User: My target is an ABC-type amino acid transport/signal transduction system protein, and my binder is a nanobody.

Target: MISSLGKNAEREKVIDFSRAYAPFFLGVFGPKGAELKDAAALSGKSIGVTRGAVEDMVLTSVAPQAAQIKRYEDNNTTLSAYLSGQVQYVATGNLVVAAISRQNADKAPVPSFMLKDSPCFIGLKKNEPALKAKVDTLIEQGIKDGTLNGLSEKWLKAPLPASLGA

Starting design: EVQLVESGGGLVQPGRSLTLSCAASGFTIIGYVLGWYRQAPGKQRELVAAILDRFTRYADSVKGRFTISRDNAKNSIYLQMNSLRPEDTALYYCALLTYYKNILNSSDYAYWGQGTQVTVSS

Predicted structure:
């Protein structure tokens, strides 16, 4: 099985992981120059999130009671609410923001703070070391030759983090 | 092979409590969204509760009465069901969301247990 999964030490007991191939996180995004430091700063602010998304659950758990969480039916509607000013901030994945940035760089929200760090790994079935080695080699080659950094800059509007080179 | 095995169901009187368990094998539960769903006769499956690490979500109908939890050492999640009502009668399933998708859509869950029956009746 190959899928995009977060990695941690407890997951490694049951499945194998490739090395990381993309930065992925769930975060609070909003206007440049109005970045919030943490979830407490959402008090008195409006923030859009997609109903039932993982970021909805995380945001709901950490946001102060005075935060005005507004829920929309899908990512496009959520981002449109931000772009139209219906909400001041948006909770979403960095990859969702990157897709909008290609079409509208001046209006795209910027990160304020992280809700959950989940770097992208390829999840592998246990006891398939040859497959893991091939996948890791392809990722390593893409890091070393600059291919993954180029893709990160083009699609995510950010350089590849140095931690992925480790 | 990924497996989810529920246990702890039974027949109980209204107002009583039950604890359901879901033992996971073939993967570690840390970092995954796991959920309890239920299906009453003639009804659609509905989310009861979901957990990701320390983050939880509950259906409005059970909030304040049910608690989802996990035990990483036993690779298990639990559902503590207090103040049970006849409308809680259902087949309860444990389910795994292996991809960051929508917690509320049962079609986004990749693996399901066989279910454990809870019957709340006088």
């Amino acid at each position: 099985m190959i899928s995009s999964l977060g990695k941690n030490a407890e997951r490694e007991k049951v499945i194998d992981f490739s090395r990381a191939y993309a930065p992925f996180f769930l975060g609070v995004f909003g206007p440049k120059g109005a970045e919030l430091k943490d979830a407490a700063a959402l008090s008195g602010k409006s923030i859009g999130v997609t109903r039932g998304a993982v970021e909805d659950m995380v945001l709901t758990s950490v946001a102060p009671q005075a935060a005005q969480i507004k829920r929309y039916e899908d990512n496009n509607t959520t981002l449109s609410a931000y772009l139209s000013g219906q909400v001041q901030y948006v909770a979403t994945g960095n990859l969702v923001v990157a897709a909008i940035s290609r079409q509208n760089a001046d209006k795209a929200p910027v990160p304020s703070f992280m809700l959950k760090d989940s770097p992208c790994f390829i999840g592998l079935k246990k006891n398939e070391p040859a497959l893991k080695a091939k996948v890791d080699t392809l990722i390593e080659q893409g890091i070393k030759d600059g291919t993954l950094n180029g893709l990160s800059e083009k699609w995510l509007k950010a350089p590849l983090p140095a931690s992925l080179g480790a | 092979e990924v497996q989810l095995v529920e246990s702890g169901g039974g027949l109980v009187q209204p107002g009583r409590s039950l604890t359901l368990s879901c033992a996971a094998s073939g993967f570690t539960i840390i970092g995954y969204v796991l959920g309890w769903y239920r299906q009453a006769p003639g009804k659609q499956r509905e989310l009861v509760a979901a957990i990701l690490d320390r983050f939880t979500r509950y259906a409005d109908s059970v909030k304040g009465r049910f608690t989802i939890s996990r035990d990483n050492a036993k690779n298990s999640i639990y559902l503590q069901m207090n103040s049970l009502r006849p409308e809680d009668t259902a087949l309860y399933y444990c389910a795994l969301l292996t991809y960051y998708k929508n917690i509320l859509n049962s079609s986004d869950y990749a693996y399901w247990g066989q279910g454990t029956q809870v019957t709340v009746s006088s």

How does this design sit on the target?

Expert: All three binding loops take part. Every structure and change in binding described here is a prediction, with nothing measured. Numbering is sequential along each chain, without an antibody scheme.

In the binder's CDR1, T28 and I30 meet target E10 and R11. In CDR2, L52 touches target M57 and K116, F55 rests against the target's helical V58, S61 and V62, and D53 and R57 form salt bridges to target K116 and D56, respectively. In CDR3, Y100 lies against target F24, while N102, I103 and L104 gather around target G52.

User: Is the L104->N variant predicted to bind more tightly than the starting design?

Expert: No, predicted binding is weaker, so the start remains the current lead. Leucine sits against target G52, whereas the asparagine variant cannot be placed reliably. A polar amide may cover that loop less well than a nonpolar side chain.

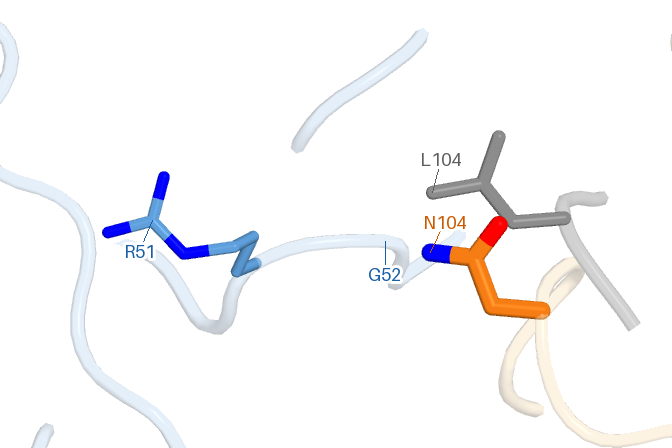
L104->N, with the old side chain in gray, the new one in orange, and target R51 and G52 in blue. The close-ups each come from a single predicted structure, whose polar contacts are dashed; the text counts only contacts that most of the models share.

User: Can F55->G out-bind the current lead?

Expert: No, it is predicted to fall far short. The ring covers target V58, S61 and V62, and with glycine no dependable binding arrangement emerges. Removing the side chain probably costs hydrophobic packing and may loosen CDR2.

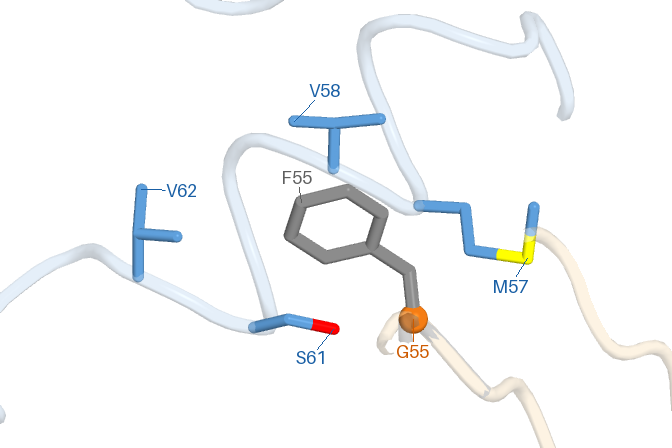
F55->G laid onto the earlier design's pose, with target M57, V58, S61 and V62.

User: Is I30->Y predicted to strengthen or weaken binding?

Expert: Neither; predicted binding stays about the same, and I30 is retained. Isoleucine contacts target E10 and hydrogen-bonds through its backbone to target R11. Tyrosine only grazes target N8 as the binder shifts, suggesting that the original contacts are dispensable.

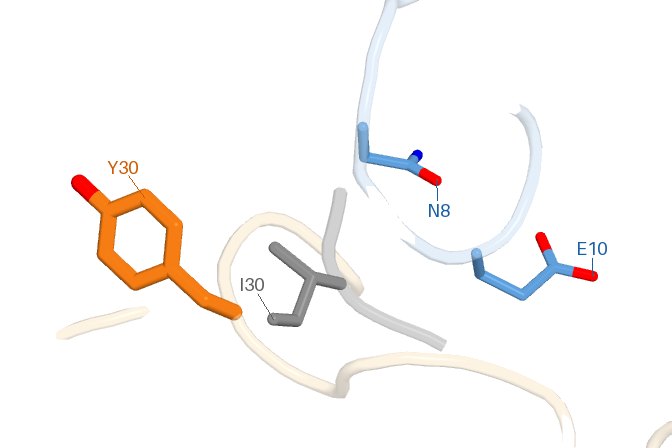
I30->Y beside target N8 and E10.

User: Does I103->L bind the target more tightly than the current lead?

Expert: Yes, it is predicted to bind more tightly and becomes the current lead. Both residues make a backbone-to-backbone hydrogen bond with target G52 and touch target M57, but leucine also nestles against G52. The binder shifts, and its F55 gains contact with target M57 while its L52 loses it. A closer fit around the target's glycine may explain the gain.

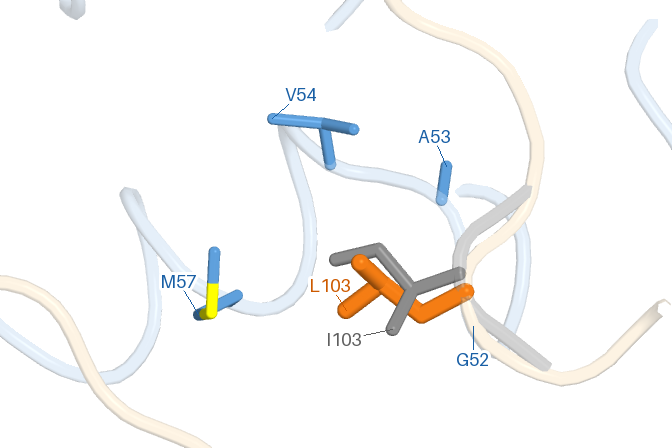
I103->L with target G52, A53, V54 and M57, the old binder laid onto the new pose.

User: Can K101->V outdo the current lead?

Expert: No, its computed binding falls far short. K101 shares a backbone hydrogen bond with target V54, whereas valine scarcely reaches that residue and the binder moves. Since the bond involves main-chain atoms, valine's branching near the backbone may act by reshaping the loop.

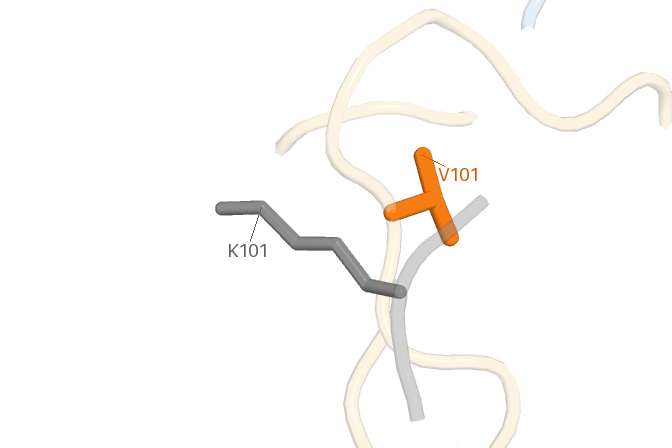
K101->V, with no target residue close enough to be drawn.

User: Should L103->V strengthen or weaken binding?

Expert: Neither; modelled binding is about level, so L103 stays. Valine keeps the hydrogen bond and packing at target G52 but loses target M57. In the shifted complex, binder Y99 meets target S118 and binder L104 meets target R51, which may compensate.

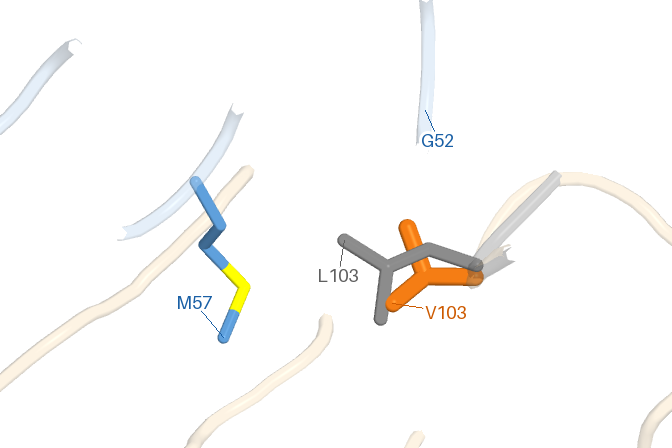
L103->V with target G52 and M57, the old binder laid onto the new pose.

User: Does R57->K give tighter binding than the current lead?

Expert: No, binding is predicted to be weaker. Lysine still touches target M57, and binder L52 regains contact there, but the salt bridge to target D56 disappears. Positive charge alone seems insufficient: the bridge probably needs arginine's reach and broad guanidinium group.

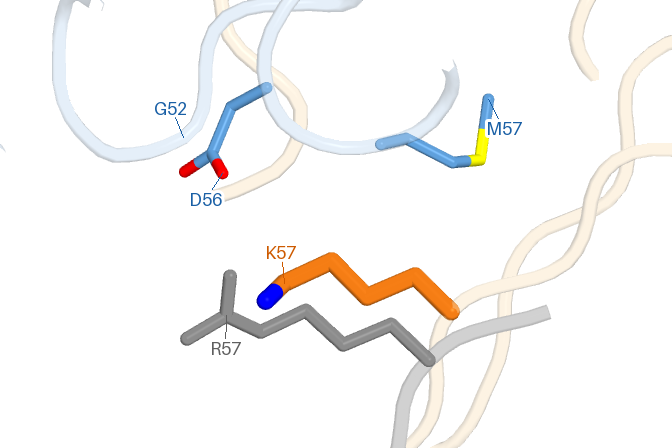
R57->K beside target G52, D56 and M57.

User: Can the F55->I variant out-bind the current lead?

Expert: No, it is expected to fall short. Isoleucine touches the same target residues as the ring: M57, V58 and S61. However, the binder shifts and its D53 loses the salt bridge to target K116, although its L52 and L104 gain target M57 and R51, respectively. The flat ring may help seat CDR2 as a whole.

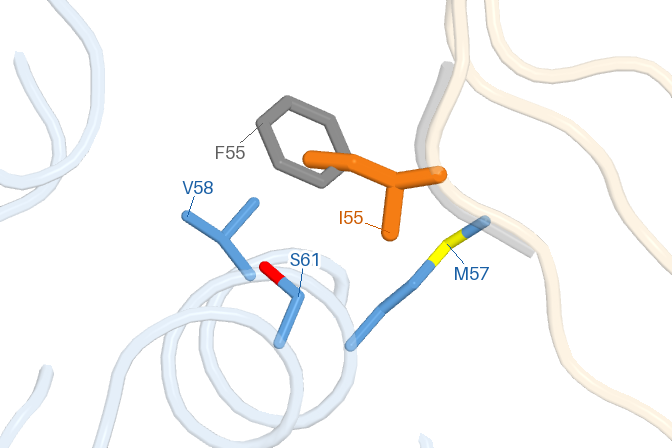
F55->I with target M57, V58 and S61, the old binder laid onto the new pose.

User: Is L104->K predicted to strengthen or weaken binding?

Expert: It is predicted to weaken it greatly. Leucine's contact with target G52 gives way to a complex too uncertain to interpret. As with asparagine, lost nonpolar character may be responsible, and a positive charge near target R51 could add repulsion.

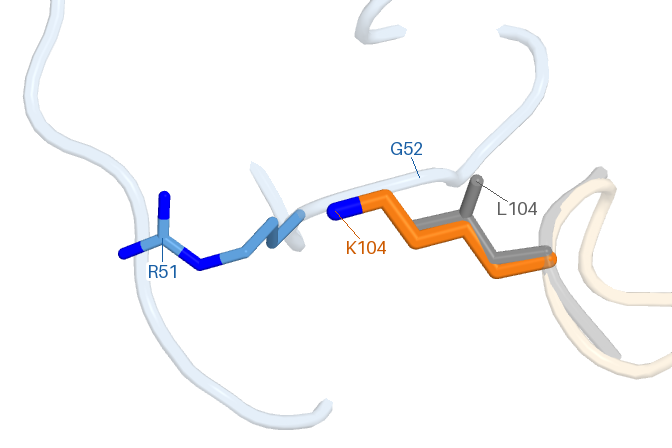
L104->K laid onto the earlier design's pose, with target R51 and G52.

User: Does D53->Y/L97->W bind more tightly than the current lead?

Expert: No, predicted binding is far weaker. In the current lead, D53 pairs with target K116 and L97 just brushes target V54; the variant has no reliable placement. Losing the charge pair or accommodating a bulky tryptophan could each hurt, and this step cannot separate them.

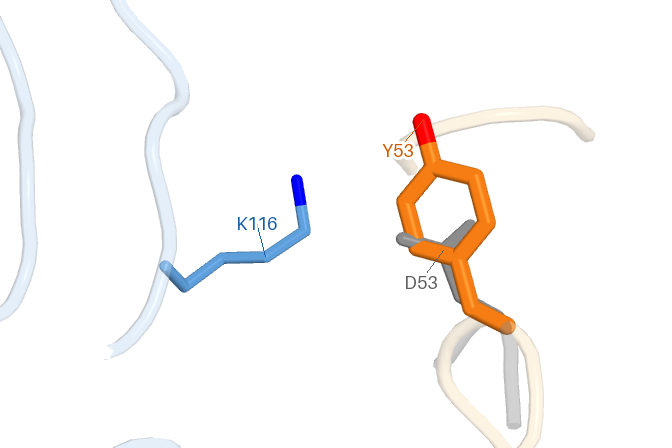
D53->Y with target K116, the variant laid onto the earlier design's pose.

User: Can Y99->H beat the current lead?

Expert: No, the prediction is a tie, so Y99 stays. Tyrosine leans on target F24, while histidine only skims target S118 in a shifted complex. That suggests tyrosine's packing here contributes little overall.

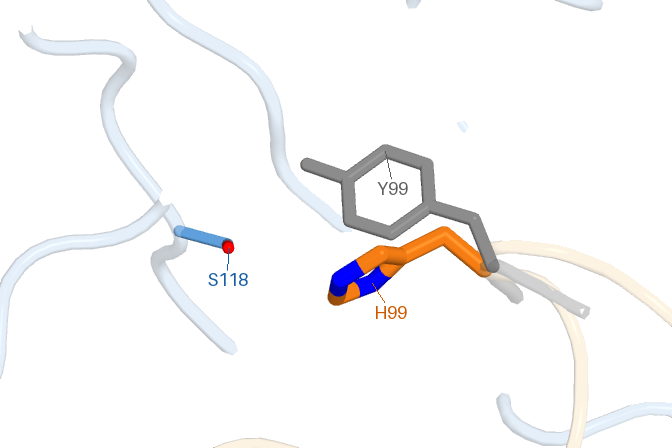
Y99->H with target S118, the old binder laid onto the new pose.

User: Would T98->Y strengthen or weaken binding?

Expert: It is predicted to weaken it, and the change is dropped. Neither residue touches the target consistently. Binder L104 even gains contact with target R51, so the contacts do not explain the loss.

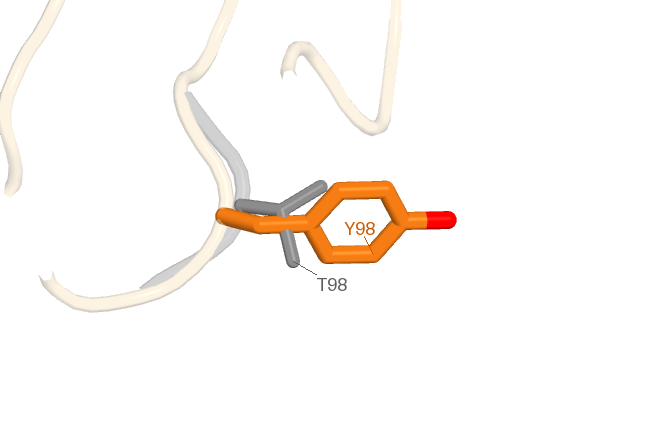
T98->Y, the old binder laid onto the new pose, with no target residue near enough to draw.

User: Does Y32->K hold the target more tightly than the current lead?

Expert: Yes, computed binding is tighter, and the change joins I103->L in the current lead. Neither tyrosine nor lysine has a lasting target contact. The binder shifts and its L104 reaches target R51, but that contact also appears in weaker variants, leaving the gain unexplained.

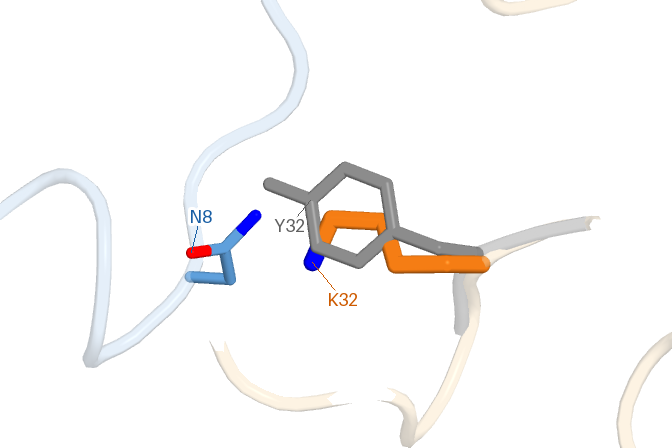
Y32->K with target N8, the old binder laid onto the new pose.

User: Can Y100->F/L103->F out-bind the current lead?

Expert: No, it is predicted to fall short. Y100 touches target F24, L26 and S118, while F100, lacking the hydroxyl, keeps only F24. F103 retains leucine's contacts and adds target A53. Meanwhile, binder R57 leaves target M57 and lies near the like-charged target R71. Reduced packing or that repulsion could matter, but neither change can be blamed alone.

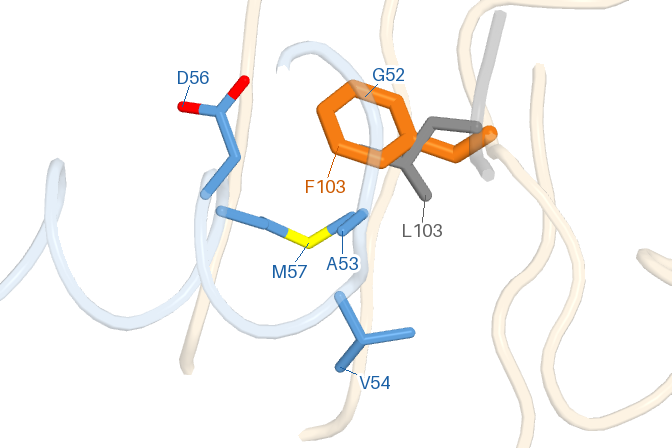
L103->F with target G52, A53, V54, D56 and M57.

User: Is T98->R expected to strengthen or weaken binding?

Expert: Neither; predicted binding is essentially unchanged, and T98 stays. Arginine, like threonine, makes no persistent target contact. Since this large residue is tolerated, size alone seems unlikely to explain the earlier tyrosine result.

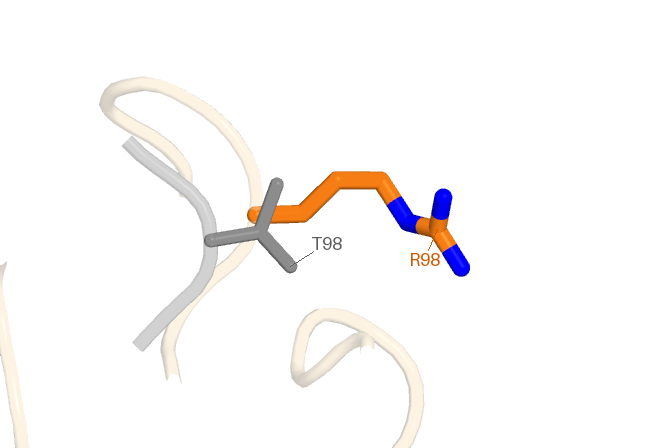
T98->R, with no target residue close enough to be drawn.

User: Does L52->K/F55->Y bind more tightly than the current lead?

Expert: No, modelled binding is much weaker. Binder L52 lies against target K116 and binder F55 against target M57, V58 and S61, whereas the variant's position is uncertain. Lysine might repel target K116, or tyrosine's hydroxyl might suit the largely nonpolar helix face poorly. Their separate effects are unknown.

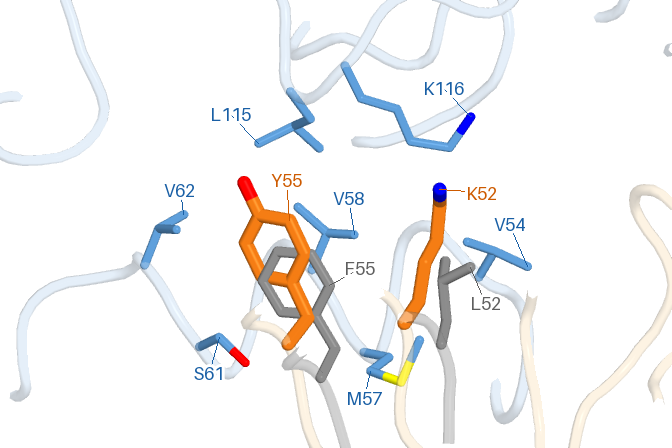
L52->K/F55->Y with target V54, M57, V58, S61, V62, L115 and K116.

User: Can Y99->G/N105->R out-bind the current lead?

Expert: Yes, it is predicted to, and both changes are kept. Y99 touches target F24 and S118 and hydrogen-bonds to the latter; glycine gives up those contacts. Binder position 105 has no stable target contact before or after. Binder Y100 gains a hydrogen bond to target K116, perhaps because the loop settles differently, though neither change can be credited separately.

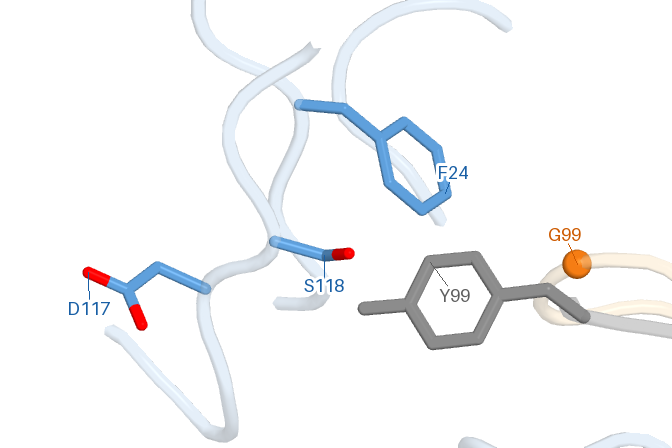
Y99->G beside target F24, D117 and S118.

User: Which variant ranks highest overall?

Expert: The one carrying Y32->K/Y99->G/I103->L/N105->R. It is predicted to bind far better than the start, and its interface is modelled with confidence.

Final design: EVQLVESGGGLVQPGRSLTLSCAASGFTIIGKVLGWYRQAPGKQRELVAAILDRFTRYADSVKGRFTISRDNAKNSIYLQMNSLRPEDTALYYCALLTGYKNLLRSSDYAYWGQGTQVTVSS

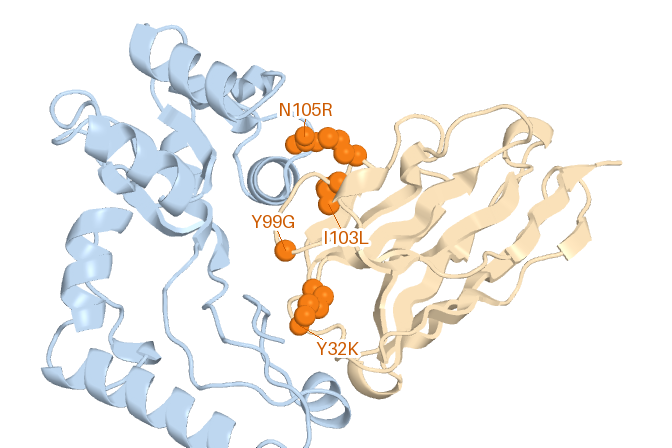
The whole final complex, with the target pale blue, the binder pale orange and side chains that differ from the start as orange spheres.

User: What does this target want from a binder?

Expert: In CDR2, the predictions favor hydrophobic packing flanked by salt bridges: phenylalanine at 55 against target M57, V58 and S61, and arginine at 57 facing target D56. Binder L52 and D53 appear to suit target K116, although each is varied only alongside another change.

In CDR3, they favor a loop that follows the target's backbone, with K101, N102 and L103 hydrogen-bonding to target V54, R51 and G52, respectively. Leucine or valine suits binder position 103, and nonpolar leucine suits 104. Binder Y100 spreads across target F24, L26, V54, K116 and S118. They also favor binder K32 and the G99/R105 pair, despite their lack of steady target contacts, while binder positions 30 and 99 seem tolerant.

The predictions argue against glycine or isoleucine at binder position 55, lysine at 57, tyrosine at 98, valine at 101, and polar or positive side chains such as asparagine and lysine at 104.